# Side-chain replacements in a minibinder against human group IIF secretory phospholipase A2

A surface that mixes aliphatic side chains, glycine-bearing loops and basic residues poses a chemical problem: a binder gains by shielding hydrocarbon from water, but pays for each polar group it buries without a partner. Human group IIF secretory phospholipase A2, an enzyme that hydrolyses phospholipids, presented such a surface to a 94-residue minibinder.

Target sequence: SLLNLKAMVEAVTGRSAILSFVGYGCYCGLGGRGQPKDEVDWCCHAHDCCYQELFDQGCHPYVDHYDHTIENNTEIVCSDLNKTECDKQTCMCDKNMVLCLMNQTYREEYRGFLNVYCQGPTPNCSIYEPPPEEVTCSHQSPAPPAPP

Starting binder sequence: GDIKILKFSLDDEKKILYMEVEDKDGNRYAITADYAEGPGTVRVYDLGNGNKEVPVKDLNSDMKALVLAIRMIMDPFKDDLETMKKVFRQLFEQ

Modelled complex:
């Protein structure tokens, strides 16, 4: 749920989830268009794509509640106990985003960035999909897409 | 960014979200939204200047971020007002 995401972001980053990240760049909070502005914005683009996959599967990531624990602001564990596949996958989307954010520079100039100023090519969510040759009779080099 | 929530209420009959907030500089604002009508109904009023409406483009960064957050919550729950209210209470009620 959004409450889960808010708690995870705040615990990991030490920043207000609402005030610091909603409306950051072109993709944090509202989704959008254009080229992500920086590494934080790329984390949000990947998260938007992760949520879109959940919506396409019939999940409701804004309201689907999950349980998690965080140790030392770095070790995030998503609970499997009595949780649906949607709940587990929502937790993983959120975990991956906050891990992406953990070592990134926060740029105040992108806080509250107006979406009308987002220009350039919109990256397709397919850039986060694994290569189609991941299962074969012969070994293949794992080469997942680079994170932003 | 620090914003202190001074007042929060949801009027179930009129479907109105009402907030009063204070920014880090002590400026006080009222925020209203007709949460059944949609995110375009979010309005902000300067409580220190005759309750005059402040266009979103003229707000400081913290207030802009708060308005965007309220709009973000309203849109996905437009057809589920009970969930929308629960989320607002969880995020903003003291």
């Amino acid at each position: 749920s959004l409450l889960n995401l808010k708690a995870m972001v705040e615990a990991v980053t030490g920043r207000s989830a609402i005030l610091s990240f909603v409306g950051y760049g072109c993709y944090c909070g509202l989704g959008g268009r254009g080229q992500p502005k920086d590494e934080v914005d790329w984390c949000c683009h990947a998260h938007d794509c992760c949520y879109q996959e959940l919506f396409d599967q019939g999940c409701h990531p804004y309201v689907d509640h999950y349980d998690h624990t965080i140790e030392n602001n770095t070790e995030i564990v998503c609970s499997d106990l009595n949780k649906t596949e949607c709940d587990k996958q929502t937790c993983m989307c959120d975990k991956n985003m906050v891990l992406c954010l953990m070592n990134q520079t926060y740029r105040e100039e992108y806080r509250g960035f107006l979406n009308v100023y987002c220009q350039g090519p919109t990256p397709n969510c397919s850039i986060y999909e694994p290569p189609p040759e991941e299962v074969t009779c012969s070994h293949q080099s794992p080469a997942p897409p680079a994170p932003p | 960014g620090d914003i202190k929530i001074l007042k929060f209420s949801l009027d179930d009959e009129k479907k109105i979200l009402y907030m009063e907030v204070e920014d880090k500089d002590g400026n006080r604002y009222a925020i209203t939204a007709d949460y059944a009508e949609g995110p375009g109904t979010v309005r902000v009023y300067d409580l220190g200047n005759g309750n005059k409406e402040v266009p979103v483009k003229d707000l400081n960064s913290d207030m802009k971020a708060l308005v965007l957050a309220i709009r973000m919550i309203m849109d996905p729950f437009k057809d589920d007002l009970e969930t929308m209210k629960k989320v607002f209470r969880q995020l903003f009620e003291q």

All structures and outcomes came from comparing computer predictions of the interface, and none was measured. Each mutant was built on, and compared with, the best design so far, called the template. Replacements always refer to the binder.

## The two helices and the loops of the binder

The starting design, which was the first template, could not be placed on the target with confidence. The D62Q/A69Y/Q90W mutation compromised its predicted affinity. It removed a charge from helix 1 and added an aromatic side chain to each helix, but the extra ring surface produced no defined binding mode.

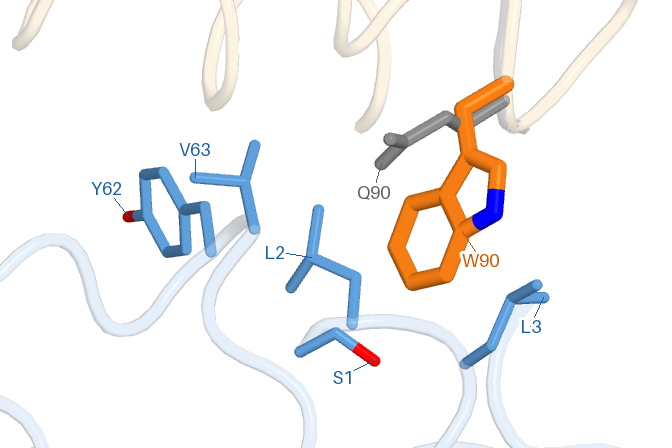
Q90W near target L2, L3, Y62 and V63, with the old binder laid onto the new pose; in close-ups the old side chain is gray, the new one orange and target residues blue. The close-ups each come from a single predicted structure, whose polar contacts are dashed; the text goes by what most predictions agree on, which may be fewer bonds.

One would expect the A69W/F77M/F92M mutant to bind slightly more weakly than the template. It put an indole on helix 1 and exchanged a phenylalanine in each helix for flexible methionine. Its placement remained uncertain, so no contact could explain the small loss.

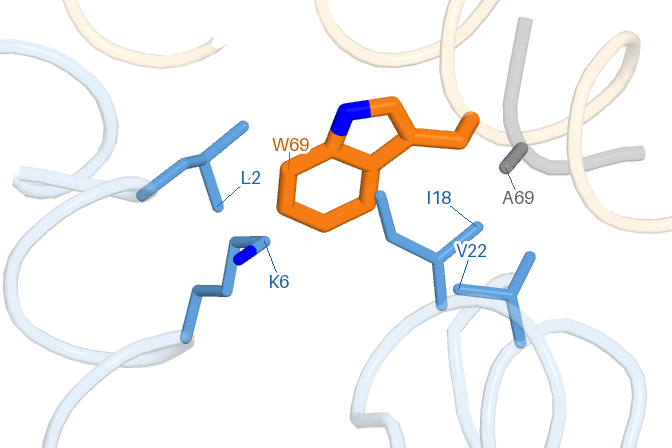
A69W with target L2, K6, I18 and V22.

According to the structural model, D62R/P76V/L91Q decreased binding. Helix 1 underwent a charge reversal and lost a proline, while a leucine of helix 2 became polar. No reliable complex emerged, and the three effects could not be separated.

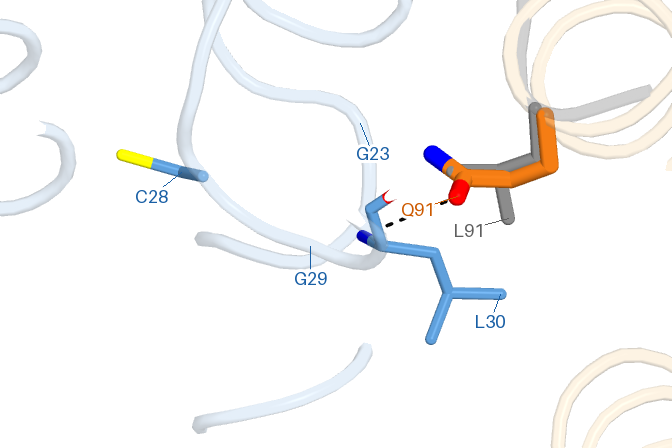
L91Q near target G23, C28, G29 and L30, with the old binder superposed on the new pose.

With I3Y/D62E/M72I in place, predicted binding was weaker than for the template. The N-terminal loop gained a phenol, and helix 1 received a longer acid and a stiffer, β-branched side chain, again without a settled orientation on the target.

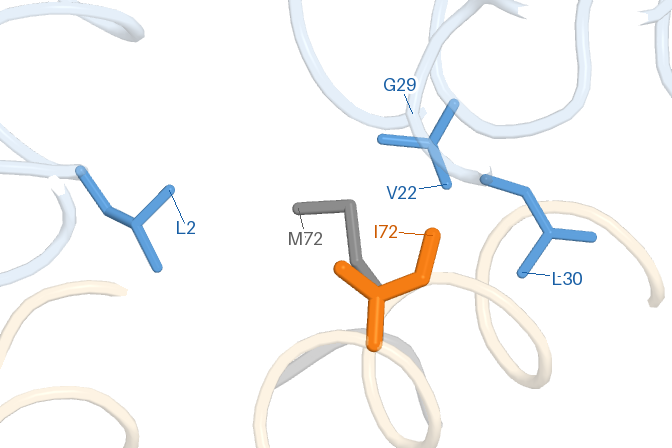
M72I with target L2, V22, G29 and L30.

The D2L/L68I mutation left predicted affinity about the same. Neither the loss of an N-terminal charge nor the accompanying exchange of leucine for its isomer in helix 1 brought a trustworthy placement, and the template was retained.

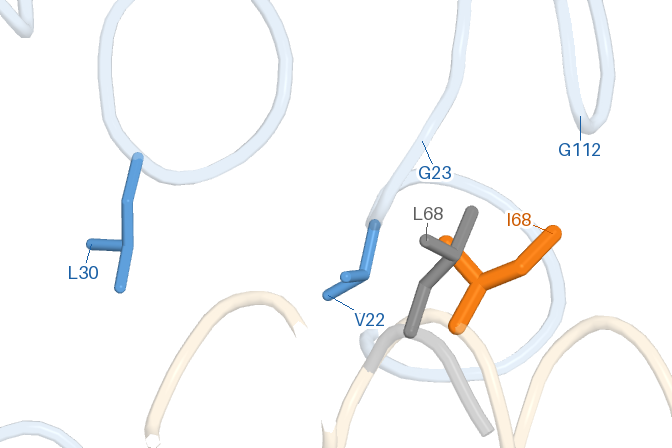
L68I with target V22, G23, L30 and G112.

The S61W mutant was expected to bind about as tightly as the template. Replacing a small hydroxyl side chain in helix 1 with an indole offered much more surface to bury, but this alone did not anchor the binder.

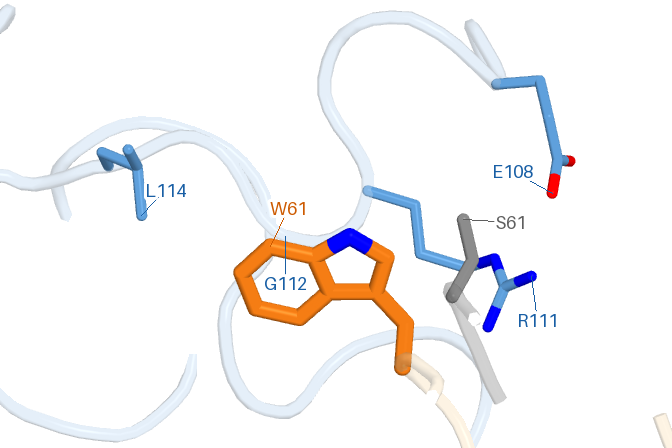
S61W with target E108, R111, G112 and L114.

In the model, I3V/D62E/P76W left binding essentially unaffected. It trimmed an aliphatic loop residue and, in helix 1, lengthened an acid and replaced proline with tryptophan. Removing that proline was not enough, in this combination, to define a complex.

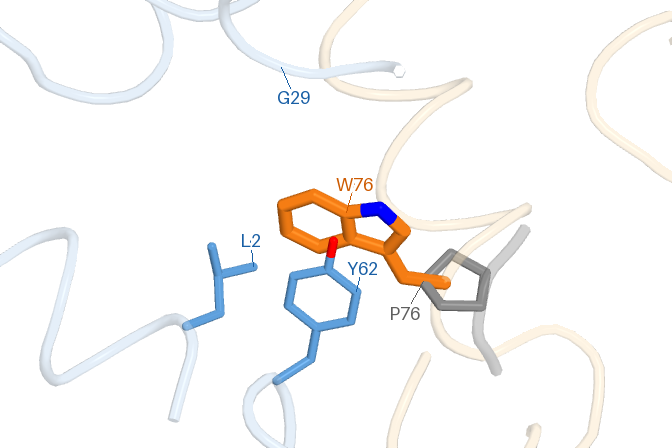
P76W with target L2, G29 and Y62.

With D2E/S61D/A69I in place, computed binding was weaker than for the template. The loop acid grew longer, and helix 1 gained both a negative charge and a branched hydrocarbon. There were no dependable contacts from which to infer a cause.

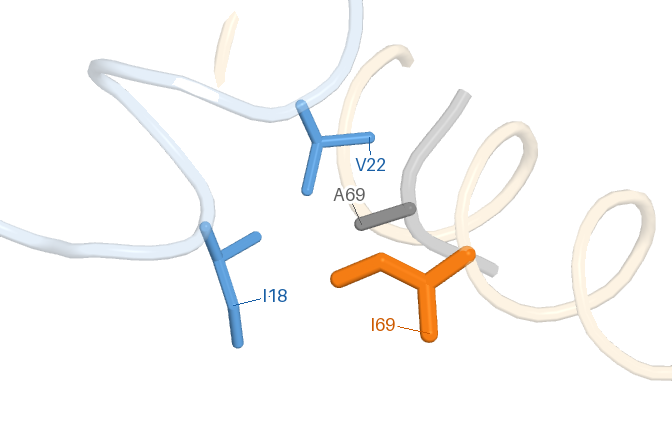
A69I with target I18 and V22.

The Q90E mutation spared predicted affinity. It converted an amide in helix 2 into a carboxylate of similar size, but with neither binder confidently docked, this said little about the position's tolerance for charge.

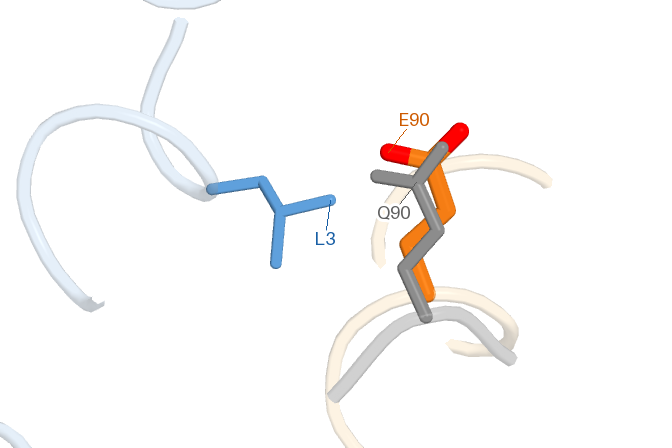
Q90E with target L3.

One would expect the G1I/M72W mutant to bind more weakly than the template. Added hydrophobic bulk at the N-terminus and in helix 1 left the binding mode unresolved, and the starting design remained the template.

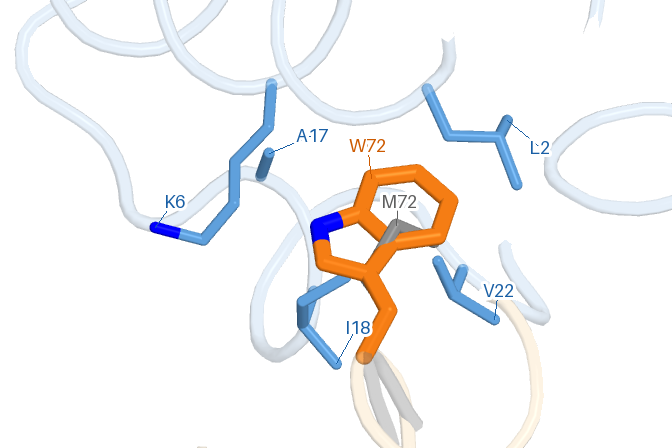
M72W near target L2, K6, I18 and V22, with the old binder superposed on the new pose.

According to the structural model, G1M/K52E/P76H greatly increased binding, and this mutant became the template. The binder now took up a confident position. In helix 1, H76 lay against target L30 and Y62 and formed a hydrogen bond to the tyrosine. At the N-terminus, M1 rested on target L19, whereas the loop residue E52 made no lasting contact.

Histidine offers both a flat face for packing and nitrogens for hydrogen bonding, a plausible match for a leucine beside a tyrosine. However, the three replacements arrived together, so none could be given sole credit.

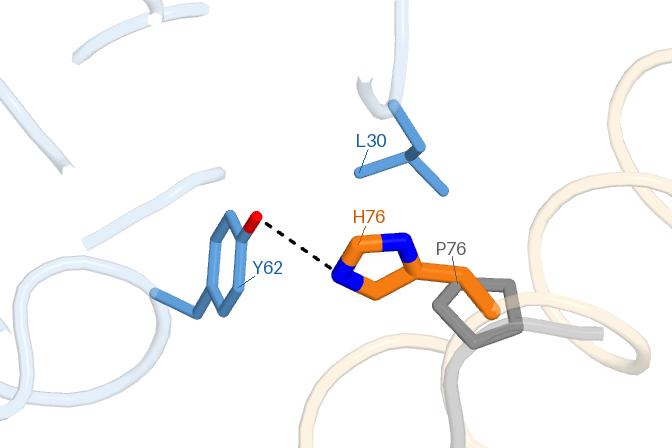
P76H with target L30 and Y62, the old binder superposed on the new pose.

## Around target Y62, V63 and the N-terminal helices

With H76L/K86F in place, predicted binding was about the same as for the template, which was kept. L76 still met target L30 and Y62 but could not form histidine's hydrogen bond. In helix 2, K86 had lain against target V63, whereas F86 only grazed target L3.

The binder also shifted. Its S61, A69 and M72 reached target R111, I18 and L2, respectively, while M72 left target V22 and G23, and I73 left target L30. The hydrogen bond at position 76 may therefore have been dispensable, or the new contacts may have offset its loss.

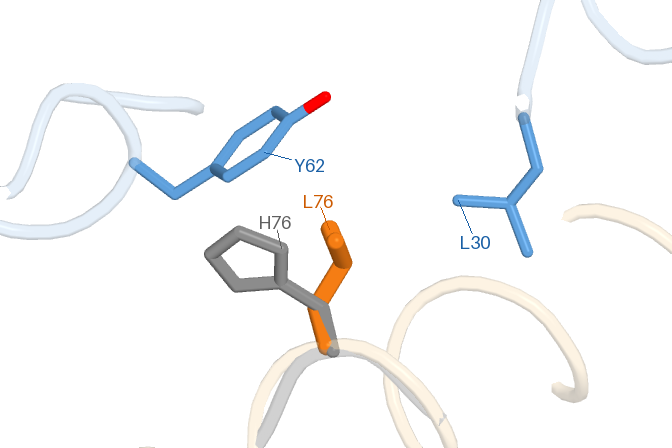
H76L with target L30 and Y62, the old binder superposed on the new pose.

The I5V mutation spared predicted affinity and was not adopted. Neither side chain at this position in the first strand touched the target consistently, which fitted the neutral result. Elsewhere, binder M1 gained contact with target I18, and binder F77 lost contact with target L30.

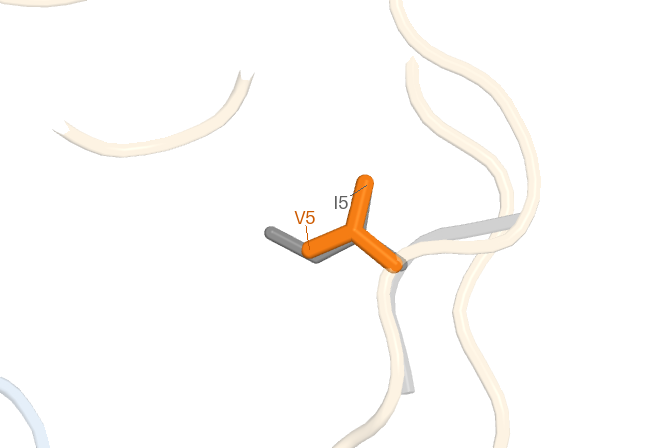
I5V, with no target residue near enough to be drawn.

The Q90V/L91E mutant was expected to bind far more weakly than the template, and it could no longer be placed reliably. In the template's helix 2, Q90 had formed a hydrogen bond to the backbone of target V63, and L91 had nestled against target L2 and I18. Valine could not supply that bond, and glutamate would have brought a charge against two hydrocarbon side chains. The cost of stripping water from this carboxylate was a likely cause, although L91E was not tested alone.

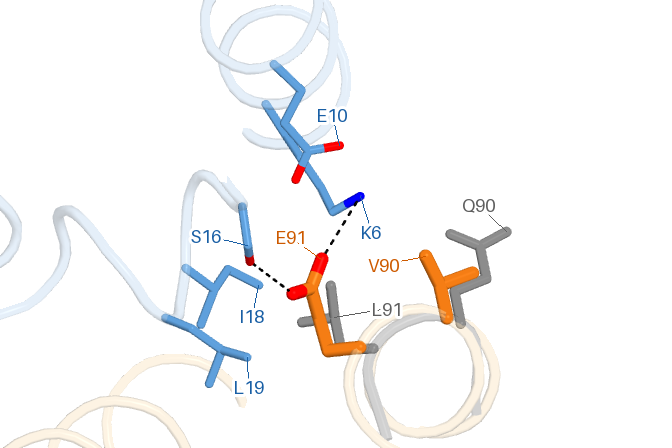
Q90V/L91E near target K6, E10, S16, I18 and L19, with the old binder superposed on the new pose.

In the model, A65Q/T83I increased binding, and both replacements were carried into a new template. In helix 1, A65 had touched only target L19. Q65 kept that contact, extended to target R111 and formed a hydrogen bond to the backbone of target V22. In helix 2, I83 merely brushed target V63, as threonine had, and binder L91 lost its contact with target I18. The longer reach and terminal amide of glutamine offered the readier explanation, but no mutant isolated it.

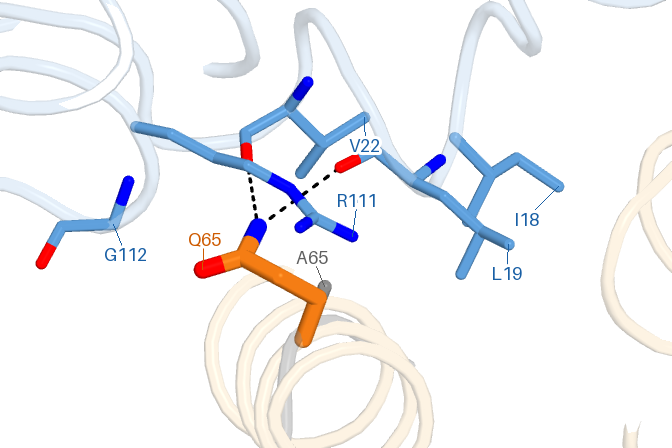
A65Q with target I18, L19, V22, R111 and G112.

## The target loops at L30, R111 and V63

With H76Y in place, modelled binding was about the same as for the template, so histidine stayed. Tyrosine preserved the packing against target L30 and Y62 and the hydrogen bond to the latter. It also reached target G31, while binder M72 gained contact with target L30. The site apparently had room for a larger polar ring but drew no clear benefit from it.

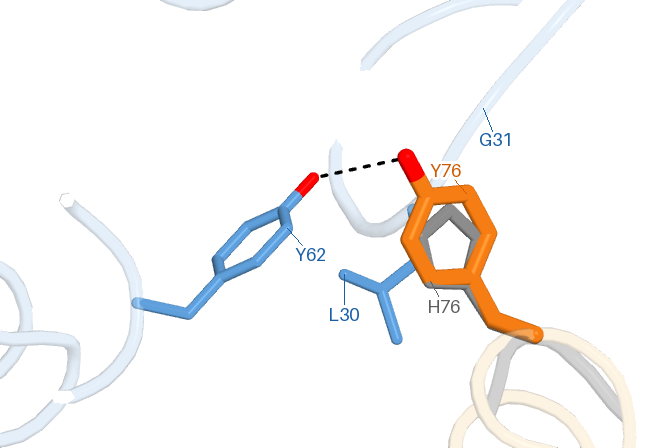
H76Y with target L30, G31 and Y62.

The M1H/L68W mutation slightly compromised predicted affinity and was set aside. In this template M1 only skimmed target S16, whereas H1 lay against target L19 and R111 and formed hydrogen bonds to target E108 and R111. In helix 1, L68 had contacted target G112, and the larger W68 also covered target G23 and F113. Binder S61 gained a hydrogen bond to target R111.

Against these gains, binder M72 exchanged target G23 for L30, and binder H76 lost both its packing and its hydrogen bond with target Y62. New contacts at one end of helix 1 may thus have come at the expense of those at the other, and hydrogen bonds to charged groups often yield little because they replace bonds to water.

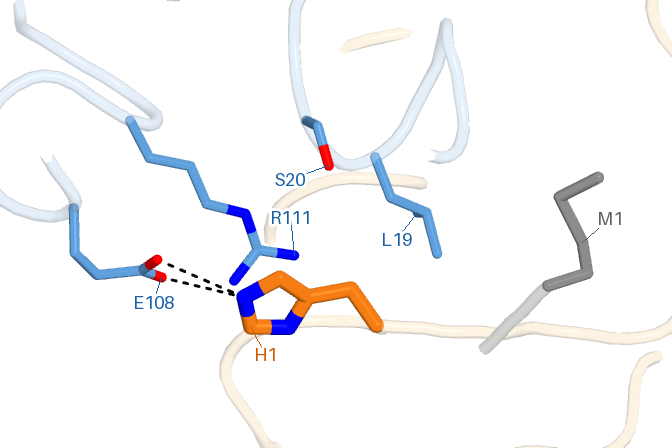
M1H near target L19, S20, E108 and R111, with the old binder superposed on the new pose.

One would expect the Q90L mutant to bind more tightly than the template, and this replacement was kept. In helix 2, Q90 had formed hydrogen bonds to the backbone of target L2 and V63 and had touched target L3. L90 gave up those bonds and packed against target L3 and V63. Because it was the only change, the gain belonged to leucine, probably because covering these aliphatic residues was worth more than the amide's bonds. The earlier tryptophan and valine at this position had come with other replacements, so neither was a clean test of hydrophobicity.

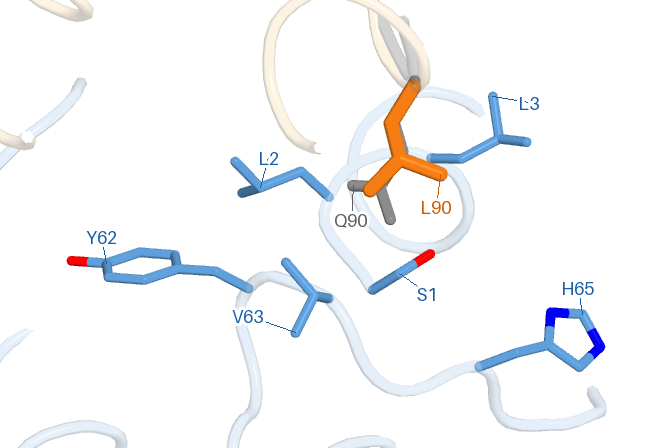
Q90L with target S1, L2, L3, Y62, V63 and H65.

## The interface as a whole

The Q90L mutant was the best design overall. It carried G1M/K52E/A65Q/P76H/T83I/Q90L, had a confidently modelled interface, and was predicted to bind far better than the starting design.

Final binder sequence: MDIKILKFSLDDEKKILYMEVEDKDGNRYAITADYAEGPGTVRVYDLGNGNEEVPVKDLNSDMKQLVLAIRMIMDHFKDDLEIMKKVFRLLFEQ

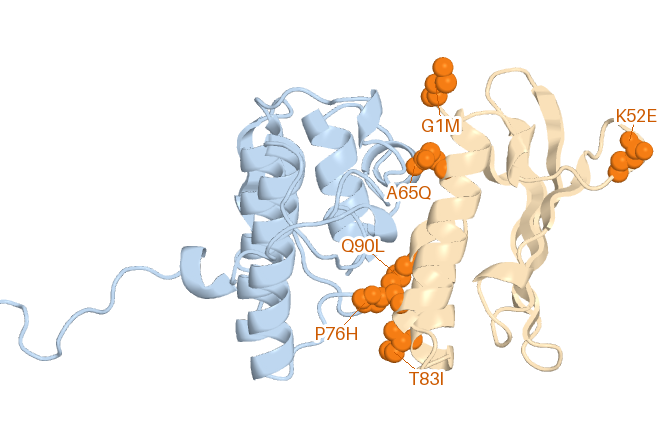
The final complex, with the target pale blue, the binder pale orange and side chains that differ from the start shown as orange spheres.

The predictions favored a largely hydrophobic face built from two helices. On helix 2, V87 and L91 met target L2, L90 spanned target L3 and V63, I83 and K86 lay against target V63, and F92 covered target I18. On helix 1, L68 met target G112, A69 and M72 covered the region of target V22, and I73 and F77 met target L30, with F77 also reaching target Y62. The best-isolated preference was for leucine over glutamine at binder position 90.

Polar side chains appeared to suit the chemically mixed patches. At binder position 76, histidine and tyrosine served about equally beside target L30 and Y62, and leucine was tolerated together with K86F. Binder I3, D62 and Q65 gathered around target L19, and D62 formed a salt bridge with target R111. Q65 also lay against that arginine, but its backbone hydrogen bond was absent from the final model, so its reach may have mattered more than that bond.

The predictions argued against a charge at binder position 91, although that evidence came from a double replacement, and against gaining contacts near target R111 and G112 at the cost of those with target Y62. They gave no support to bulk for its own sake, since no mutant that introduced tryptophan improved on its template. What they favored was nonpolar side chains of moderate size over the target's aliphatic patches, a polar ring beside its Y62, and an acid and an amide beside its R111.